# Nanobody variants against a Streptococcus TetR-family regulator

The target is a TetR-family transcriptional regulator from Streptococcus.

Target sequence: MNVRSHILDSAQELIYQNGFEATSISDITAAAKVGKGQLYHYFSSKKQIGLEVTDQLLADWQKELLENILKDSSQPQRNIGKMLDWICHAHEDQSIYYGCPVGNLIVELSTKDKDFQERLKSFIQDWQMALAANLSQLHPDWTKTKAQTEAKALIAQIQGALVLLKLSQNFNTLTELMDNLRQKCLNS

Starting nanobody, numbered sequentially like the target: QVQLVESGGGLVQPGGSLRLSCAASGFILGLRSVAWFRQAPGKEREGVSWLTSAGGKTTYVDSVKDRFTISRHNANNTVYLQMNMLKPEDTAIYYCAAGRWYRSSIPEEDFAYWGQGTQVTVSS

Modelled complex:
């Protein structure tokens, strides 16, 4: 892995565990084992690093969650189930539950920085659209507006479950809430 | 600091078993694809076993299928390779590798972090 990518990956770990504002340039240089001069060769600011970490995270979710799961040609019930499984498996059996990497950034930065807010908003809209397409196939009698509203509600409930996981520090919190969502979403 | 440290290698007789461990520090393994690679004397390093980040899918090269099992224990940030029914052909340095977050990492160049390796020798 090249030096630039190593700096970004180190920053991603720190931002996830500690938050963006609490992560300093010195923290990143120490974690990446680089000097400040070397870091500033690649990046002009902590904000540039944070935006690139955000863009990388959202691109990974776009590929893995949206393209590979929700936009797959499989049945919509299976796609929704795989989404819930994907989220649960990403958090399984950790020593500390830090929550959703995307949700954490939304909570920290949406009221503080428009550049972060716009990226995160755009991704949530894409997630809502991909999920609504699946819900529309499951419920042919729903309007497009109903499917969009229900998709947004489901995303909110997933994010709420991950917040409560952080609070409880108990993986069972996530599995119980996700099982509840699965039953409500797929058995209605 | 980000580190991967392998352990559990050694000398074993044909048909024996070894369990390799790879402890990670400085990052969260649960969000990453992990893999074991090996390099036999005089040969190129090859992938042996893969565990994808989310979803938990395991994959194995044909020569070790049904003999080797990759697993991950996120609570202690460790990945394992259980090696059973070992053959002289399994003699190699075994390397633990970790990819970036969420990416399905398969070829060697997709892996960002590497351990220093642990020697496995299968001989009578």
């Amino acid at each position: 892995m090249n030096v630039r990518s190593h700096i970004l990956d180190s920053a991603q770990e720190l931002i996830y565990q500690n938050g963006f504002e609490a992560t300093s340039i010195s923290d990143i240089t120490a974690a990446a084992k680089v000097g400040k001069g070397q870091l500033y060769h690649y990046f002009s600011s902590k904000k540039q690093i944070g935006l690139e970490v955000t863009d990388q995270l959202l691109a990974d979710w776009q590929k893995e969650l949206l393209e590979n799961i929700l936009k797959d040609s499989s049945q919509p019930q299976r796609n929704i189930g795989k989404m819930l499984d994907w989220i649960c498996h990403a958090h399984e059996d950790q020593s500390i539950y830090y929550g959703c990497p995307v949700g954490n950034l939304i909570v920290e930065l949406s009221t503080k920085d428009k550049d972060f807010q716009e990226r995160l908003k755009s991704f949530i809209q894409d997630w809502q659209m991909a999920l609504a397409a699946n819900l529309s196939q499951l419920h042919p009698d729903w309007t497009k507006t109903k499917a969009q509203t229900e998709a947004k509600a489901l995303i909110a409930q997933i994010q709420g479950a991950l917040v409560l996981l952080k609070l409880s520090q108990n993986f069972n919190t996530l599995t119980e809430l996700m099982d509840n969502l699965r039953q409500k979403c797929l058995n209605s | 600091q980000v580190q991967l440290v392998e352990s559990g290698g050694g000398l074993v007789q044909p048909g024996g078993s070894l369990r390799l461990s790879c402890a990670a520090s400085g990052f969260i393994l649960g969000l990453r694809s992990v893999a074991w690679f090996r390099q036999a004397p005089g040969k190129e390093r090859e992938g042996v076993s893969w565990l994808t980040s989310a979803g938990g899918k395991t994959t194995y090269v044909d020569s070790v299928k049904d003999r080797f099992t990759i697993s991950r224990h996120n609570a202690n940030n460790t990945v394992y390779l259980q090696m059973n029914m070992l053959k002289p052909e399994d003699t190699a340095i075994y390397y633990c590798a970790a990819g970036r977050w969420y990416r399905s990492s398969i070829p060697e160049e997709d892996f960002a972090y590497w351990g220093q390796g642990t020697q496995v020798t299968v001989s009578s």

All structures and binding effects here are computed rather than measured, and they may be mistaken.

## 1. Positions 55 and 103

G55K with R103S is predicted to be very harmful. In the starting binder, Gly55 of CDR2 grazes the target's His89, and Arg103 of CDR3 forms a salt bridge with its Asp60. Serine cannot supply that charge, but the variant has no reliable pose, and either replacement could be responsible.

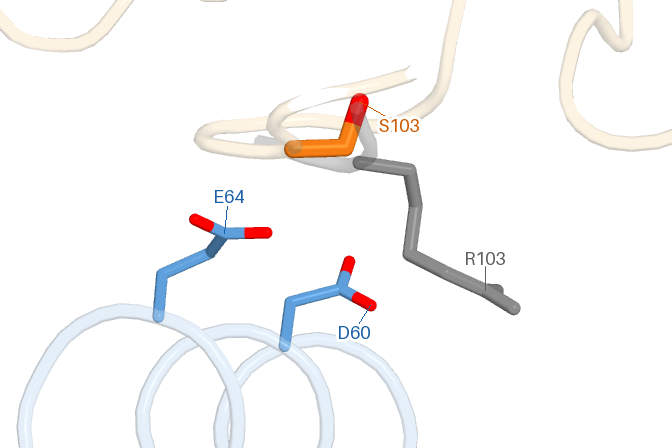
R103S near the target's Asp60 and Glu64, with the old side chain gray, the new one orange and target residues blue. Each close-up shows one of several predicted models, with close polar atoms joined by dashes; the description keeps to bonds found in a majority of the models.

## 2. Positions 28 and 55

The calculation strongly disfavors I28P with G55P. The binder's Ile28, in CDR1, rests against the target's Tyr16, Gln17 and Tyr98 and makes a backbone hydrogen bond to Glu13. Proline lacks an amide hydrogen and restricts the backbone, which might disturb either loop. No dependable pose emerges.

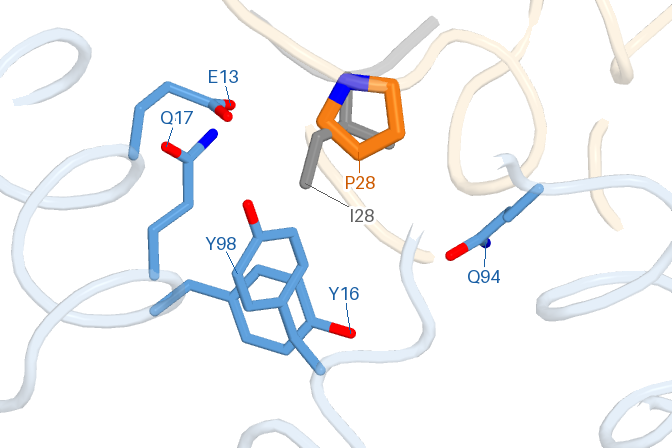
I28P beside the target's Glu13, Tyr16, Gln17 and Tyr98.

## 3. Positions 55 and 101

Combining G55L and W101R ranks far worse than the start. The binder's Trp101, in CDR3, covers the target's Gln12, Glu13, Tyr16, Leu57 and Pro101 and hydrogen-bonds to Glu13. Arginine gives up the broad ring, while leucine adds bulk near the target's His89. The placement becomes uncertain, and the two effects cannot be separated.

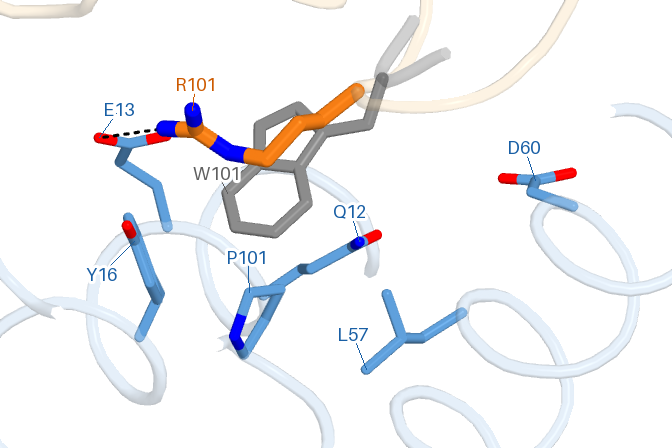
W101R with the target's Gln12, Glu13, Tyr16, Leu57 and Pro101.

## 4. Positions 31 and 54

L31Y with A54M is expected to hurt binding greatly. The binder's Leu31 (CDR1) lies against the target's Tyr16 and Ala90, and its Ala54 (CDR2) against the target's Trp86. Both new side chains are larger, so crowding is plausible, though there is no trustworthy pose to confirm it.

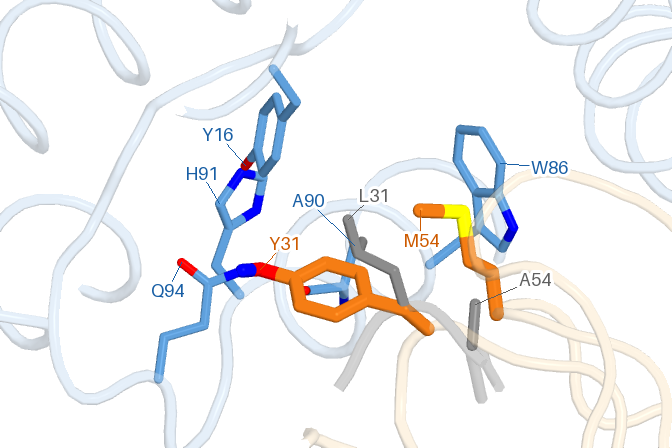
L31Y and A54M near the target's Tyr16, Trp86 and Ala90.

## 5. Positions 28, 32, 101 and 113

Together, I28F, R32Y, W101Y and Y113N are predicted to diminish binding sharply. The binder's Arg32 (CDR1) forms salt bridges with the target's Asp9 and Glu13, and its Tyr113 (CDR3) hydrogen-bonds to that Asp9. Removing a positive charge from this acidic patch may be costly, but the nonpolar contacts of binder positions 28 and 101 are also at stake, and the pose is unresolved.

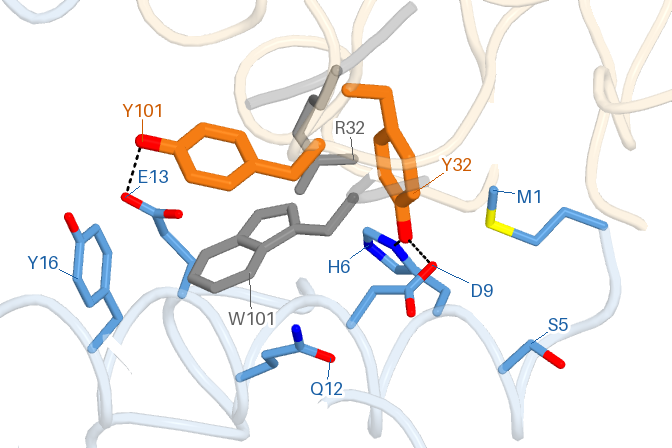
W101Y and R32Y by the target's Asp9, Gln12, Glu13 and Tyr16.

## 6. Positions 28 and 52

The variant carrying I28T and T52I ranks worse. The binder's Thr28 keeps the backbone hydrogen bond to the target's Glu13 but loses isoleucine's contacts with Tyr16, Gln17 and Tyr98, a possible cause. Binder position 52, in CDR2, has no stable target contact before or after. Elsewhere, the binder's Arg100 gains a hydrogen bond to the target's Gln56, while framework residue Asn74 leaves the target's Gln94.

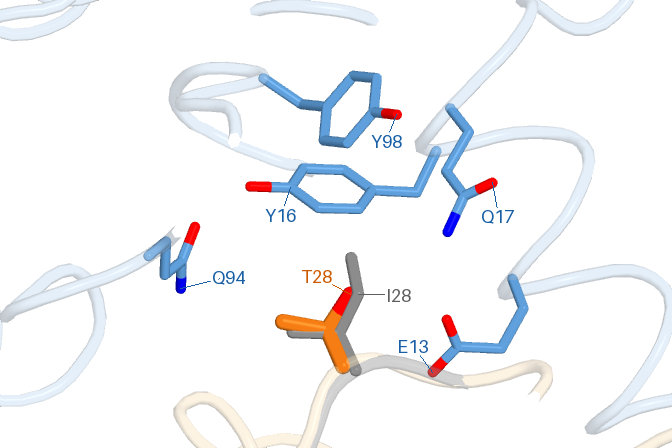
I28T next to the target's Glu13, Tyr16, Gln17 and Tyr98.

## 7. Position 31

L31V alone is strongly disfavored by the calculation. Valine is shorter than leucine and branches closer to the backbone, so it may fail to reach the target's Tyr16 and Ala90 together. The binder can no longer be placed reliably, which suggests that the starting arrangement depends on Leu31.

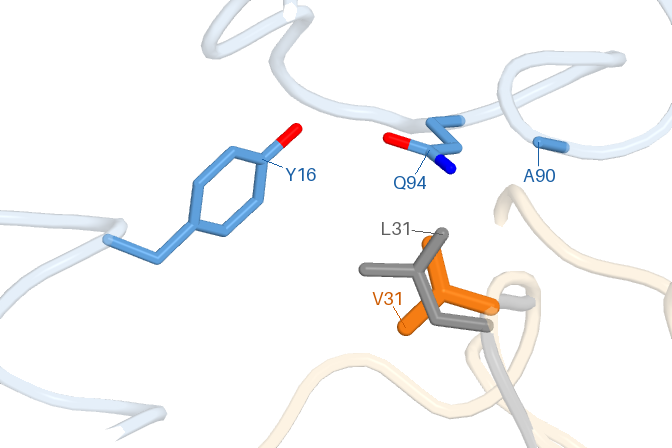
L31V facing the target's Tyr16, Ala90 and Gln94.

## 8. Positions 30, 53, 54 and 101

G30N, S53G, A54V and W101R together are predicted to boost binding, and this variant becomes the best design so far. The binder's Asn30 (CDR1) hydrogen-bonds to the backbone of the target's Asp93, where glycine only brushed nearby residues. Its Val54 extends alanine's contact with the target's Trp86 to His89 and Ala90. Its Arg101 trades tryptophan's broad coverage for a salt bridge with the target's Glu13. Binder position 53 stays out of steady contact.

The binder's Asn74 also gains a hydrogen bond to the target's Asp93, while its Phe27 and Ile28 lose hold of the target's Glu13. No replacement can be credited individually, but W101R, also present in variant 3, is evidently tolerated in this company.

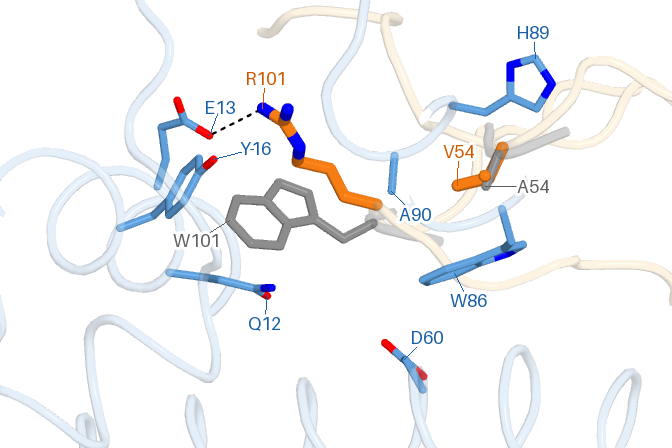
W101R and A54V with the target's Glu13, Tyr16, Trp86, His89 and Ala90.

## 9. Positions 57 and 100

K57T with R100G ranks far below the best design so far. The binder's Arg100, in CDR3, lies along the target's Gln56 and forms a salt bridge with Asp60, whereas its Lys57, in CDR2, has no lasting contact. Losing the arginine is therefore the likelier cause, although the variant gives no dependable pose.

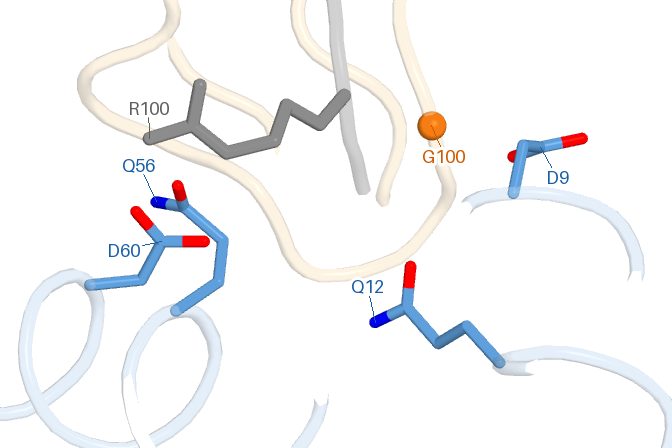
R100G near the target's Gln56 and Asp60.

## 10. Positions 100 and 103

The pair R100K and R103P is expected to hurt considerably. Both binder arginines form salt bridges with the target's Asp60, and Arg103 also contacts the target's Lys63. Lysine keeps the charge with less reach, while proline removes it and may distort CDR3. With the placement uncertain, the cause stays open.

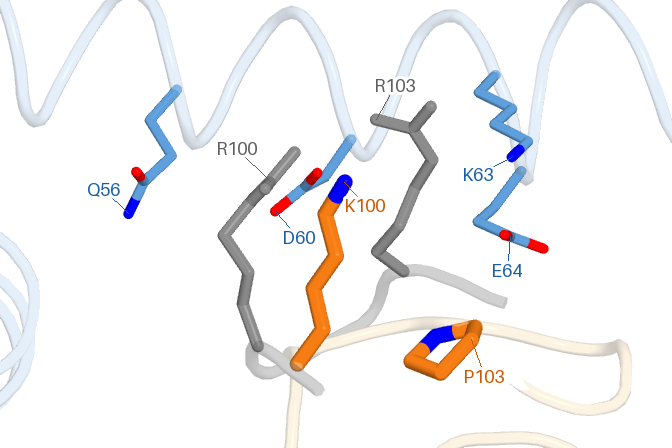
R103P and R100K around the target's Gln56, Asp60, Lys63 and Glu64.

## 11. Positions 28 and 107

I28T with P107A is favored by the calculation, and both replacements are carried forward. The binder's Ile28 has no stable target contact by this stage, so threonine gives up little and adds a hydrogen bond to the target's Glu13. This may explain the contrast with variant 6, although the partner replacement also differs. Binder position 107, in CDR3, is out of contact either way, and the binder's Tyr102 loses contact with the target's Ala90.

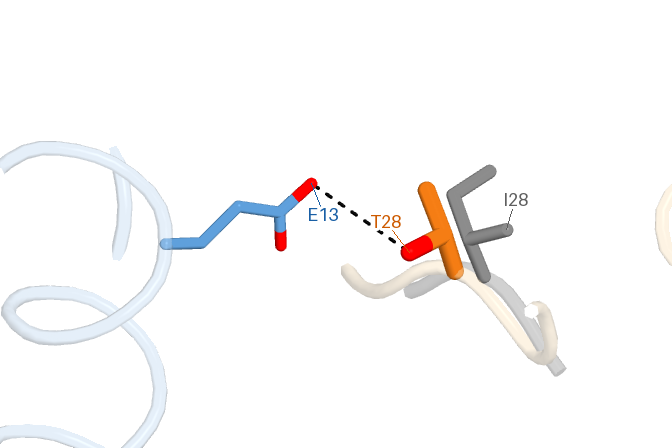
I28T beside the target's Glu13.

## 12. Positions 32, 55, 101 and 102

R32K, G55R, R101N and Y102H are jointly predicted to be very harmful. Beforehand, the binder's Arg32 pairs with the target's Asp9, and its Gly55 and Arg101 make only glancing contacts. Its Tyr102, in CDR3, sits against the target's Leu57, Trp61 and Pro101. The smaller, more polar histidine may suit that nonpolar patch poorly, but no reliable pose shows which replacement matters.

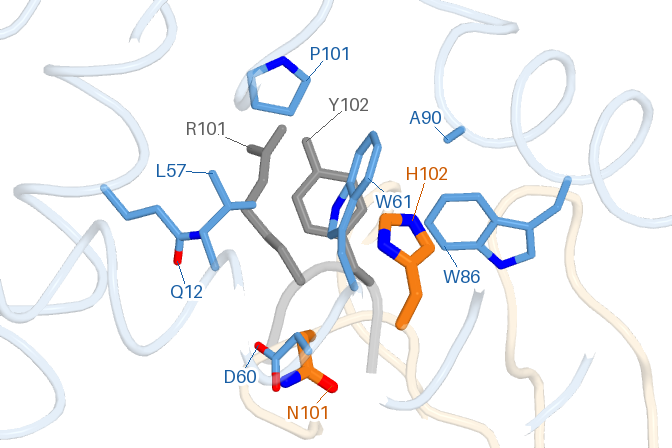
Y102H and R101N, laid onto the earlier design's pose, near the target's Leu57, Asp60, Trp61 and Pro101.

## 13. Position 112

A112I is predicted to be helpful and joins the best design so far. In CDR3, the binder's Ala112 touches the target's Met1 and shares a backbone hydrogen bond with it. Isoleucine instead lies against the target's Ser5 and Asp9, probably covering more of that helix with its larger side chain. The binder's Asn30 also gains a hydrogen bond to the backbone of the target's Glu92, and its Tyr102 regains the target's Ala90.

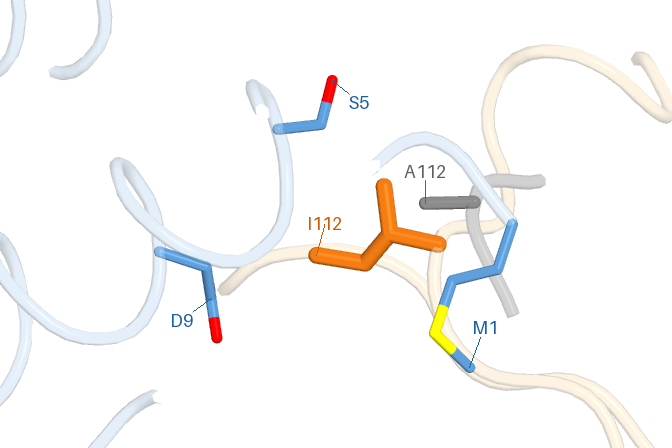
A112I with the target's Met1, Ser5 and Asp9.

## 14. Positions 31 and 103

L31V with R103S is predicted to be harmless, ranking about the same, and is not kept. The binder's Val31 preserves leucine's contact with the target's Ala90. Leucine no longer reaches the target's Tyr16 here, which may be why shortening it matters less than in variant 7. The binder's Ser103 loses the salt bridge to the target's Asp60, and its Asn30 loses its hydrogen bonds. The contacts do not fully explain why this costs so little, though the binder's Arg100 still pairs with that aspartate.

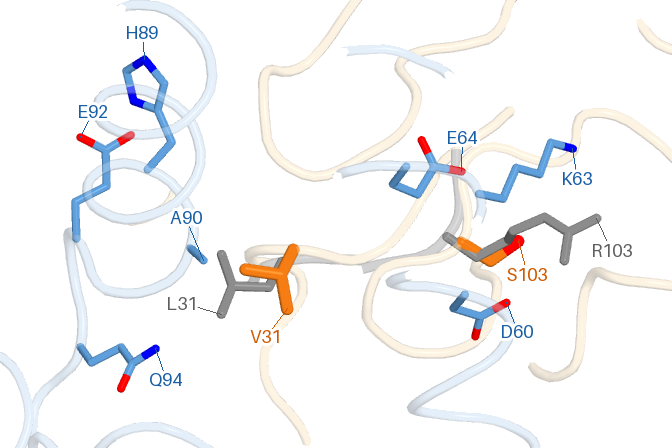
R103S and L31V near the target's Asp60, Lys63, Glu64 and Ala90.

## 15. Positions 31, 54, 55 and 112

The calculation heavily disfavors the set L31Y, V54S, G55N and I112R. The binder's Tyr31 gains contacts with the target's Trp86 and His89, and its Arg112 forms a salt bridge with the target's Asp9 and hydrogen bonds to Ser5 and Gln56. However, binder positions 54 and 55 disengage, and its Arg32 and Arg101 lose their salt bridges to the target's Asp9 and Glu13. The new contacts appear to displace established ones rather than add to them.

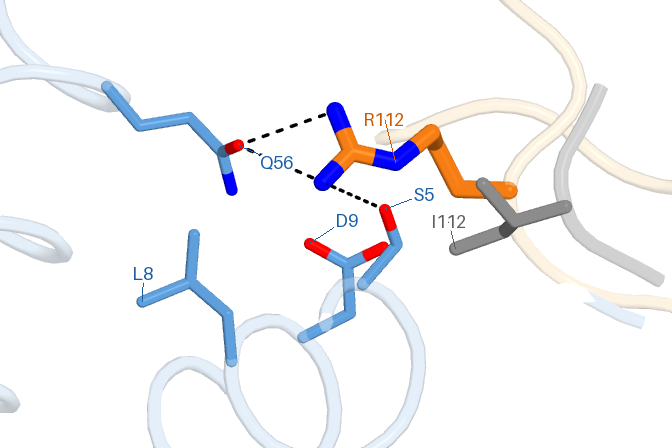
I112R among the target's Ser5, Leu8, Asp9 and Gln56.

## 16. Positions 101, 102, 103 and 112

With R101G, Y102N, R103K and I112N, the design ranks far worse. These replacements strip CDR3 of the charge facing the target's Glu13, the ring against its Leu57 and Trp61, and the nonpolar side chain on its Ser5 and Asp9. Lysine retains the charge near the target's Asp60, but no credible pose remains, and the losses may be cumulative.

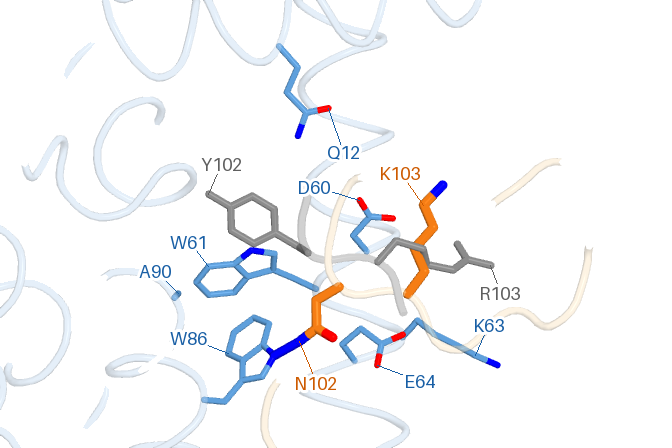
Y102N and R103K by the target's Asp60, Trp61, Lys63 and Trp86.

## 17. Positions 31, 100, 112 and 113

L31Y, R100F, I112A and Y113A are predicted to diminish binding greatly. The binder adopts a different pose, with its Tyr31 against the target's Lys82, Asp85, Trp86 and His89. The replaced CDR3 positions all lose steady contact, giving up Arg100's salt bridge to the target's Asp60 and Tyr113's hydrogen bonds to the target's His6 and Asp9. Those interactions may help hold the previous orientation.

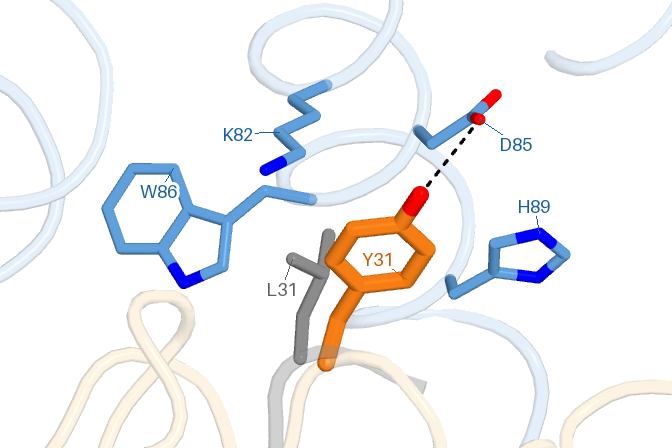
L31Y, with the old binder laid onto the new pose, near the target's Lys82, Asp85, Trp86 and His89.

## 18. Positions 31 and 102

L31G with Y102L is expected to hurt substantially. Glycine at binder position 31 loses the target's Ala90. The binder's Leu102 touches that alanine but misses the target's Leu57, Trp61 and Pro101, which tyrosine reaches. Nonpolar character alone may be insufficient without the ring's size, although the glycine could share responsibility.

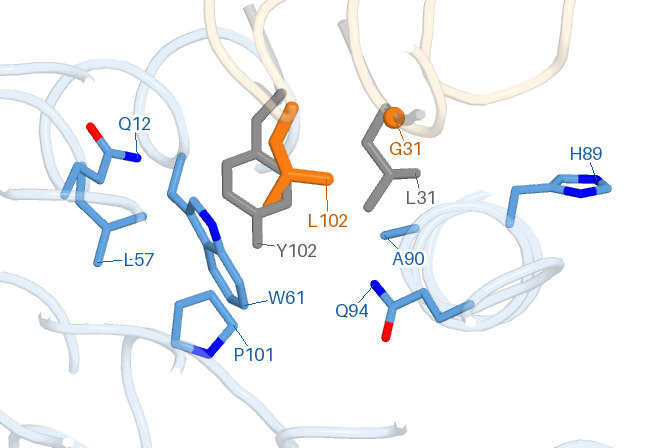
Y102L and L31G with the target's Leu57, Trp61, Ala90 and Pro101.

## The final design and the target's preferences

Variant 13 is the overall best and ranks far better than the start, with a confidently predicted interface. It carries I28T, G30N, S53G, A54V, W101R, P107A and A112I.

Final sequence: QVQLVESGGGLVQPGGSLRLSCAASGFTLNLRSVAWFRQAPGKEREGVSWLTGVGGKTTYVDSVKDRFTISRHNANNTVYLQMNMLKPEDTAIYYCAAGRRYRSSIAEEDFIYWGQGTQVTVSS

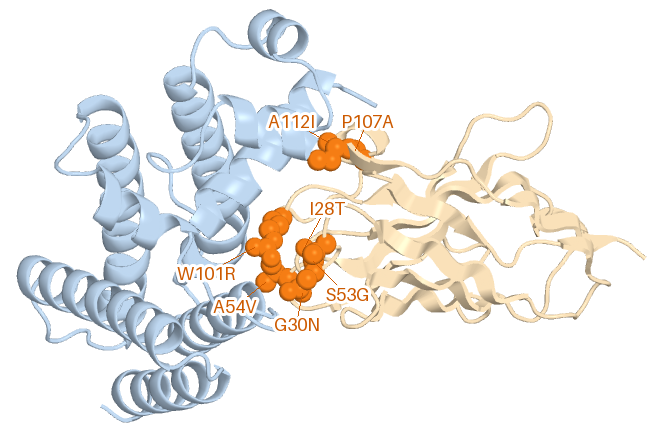
The whole final complex, with the target pale blue, the binder pale orange and side chains that differ from the start as orange spheres.

The predictions favor positive charge facing the target's acidic helical surfaces: binder Arg32 toward Asp9 and Glu13, Arg101 toward Glu13, and Arg100 and Arg103 toward Asp60. Arg103 appears dispensable in at least one combination.

They also favor fitted nonpolar side chains: the ring of binder Tyr102 on the target's Leu57, Trp61 and Pro101, Val54 on its Trp86, His89 and Ala90, and Leu31 on its Ala90. Binder Ile112, the only improvement tested alone, covers the target's Ser5 and Asp9. Hydrogen bonds complete the modelled interface, from binder Asn30 to the backbone of the target's Glu92 and Asp93, and from Tyr113 to its His6 and Asp9.

The calculations argue against replacing the binder's Gly55, Arg32, Arg100, Tyr102 or Tyr113, and against tyrosine or glycine at position 31. Every such variant ranks far worse, although each also carries other replacements. Because I28T, L31V and W101R fare differently in different settings, a side chain is best judged together with the residues around it.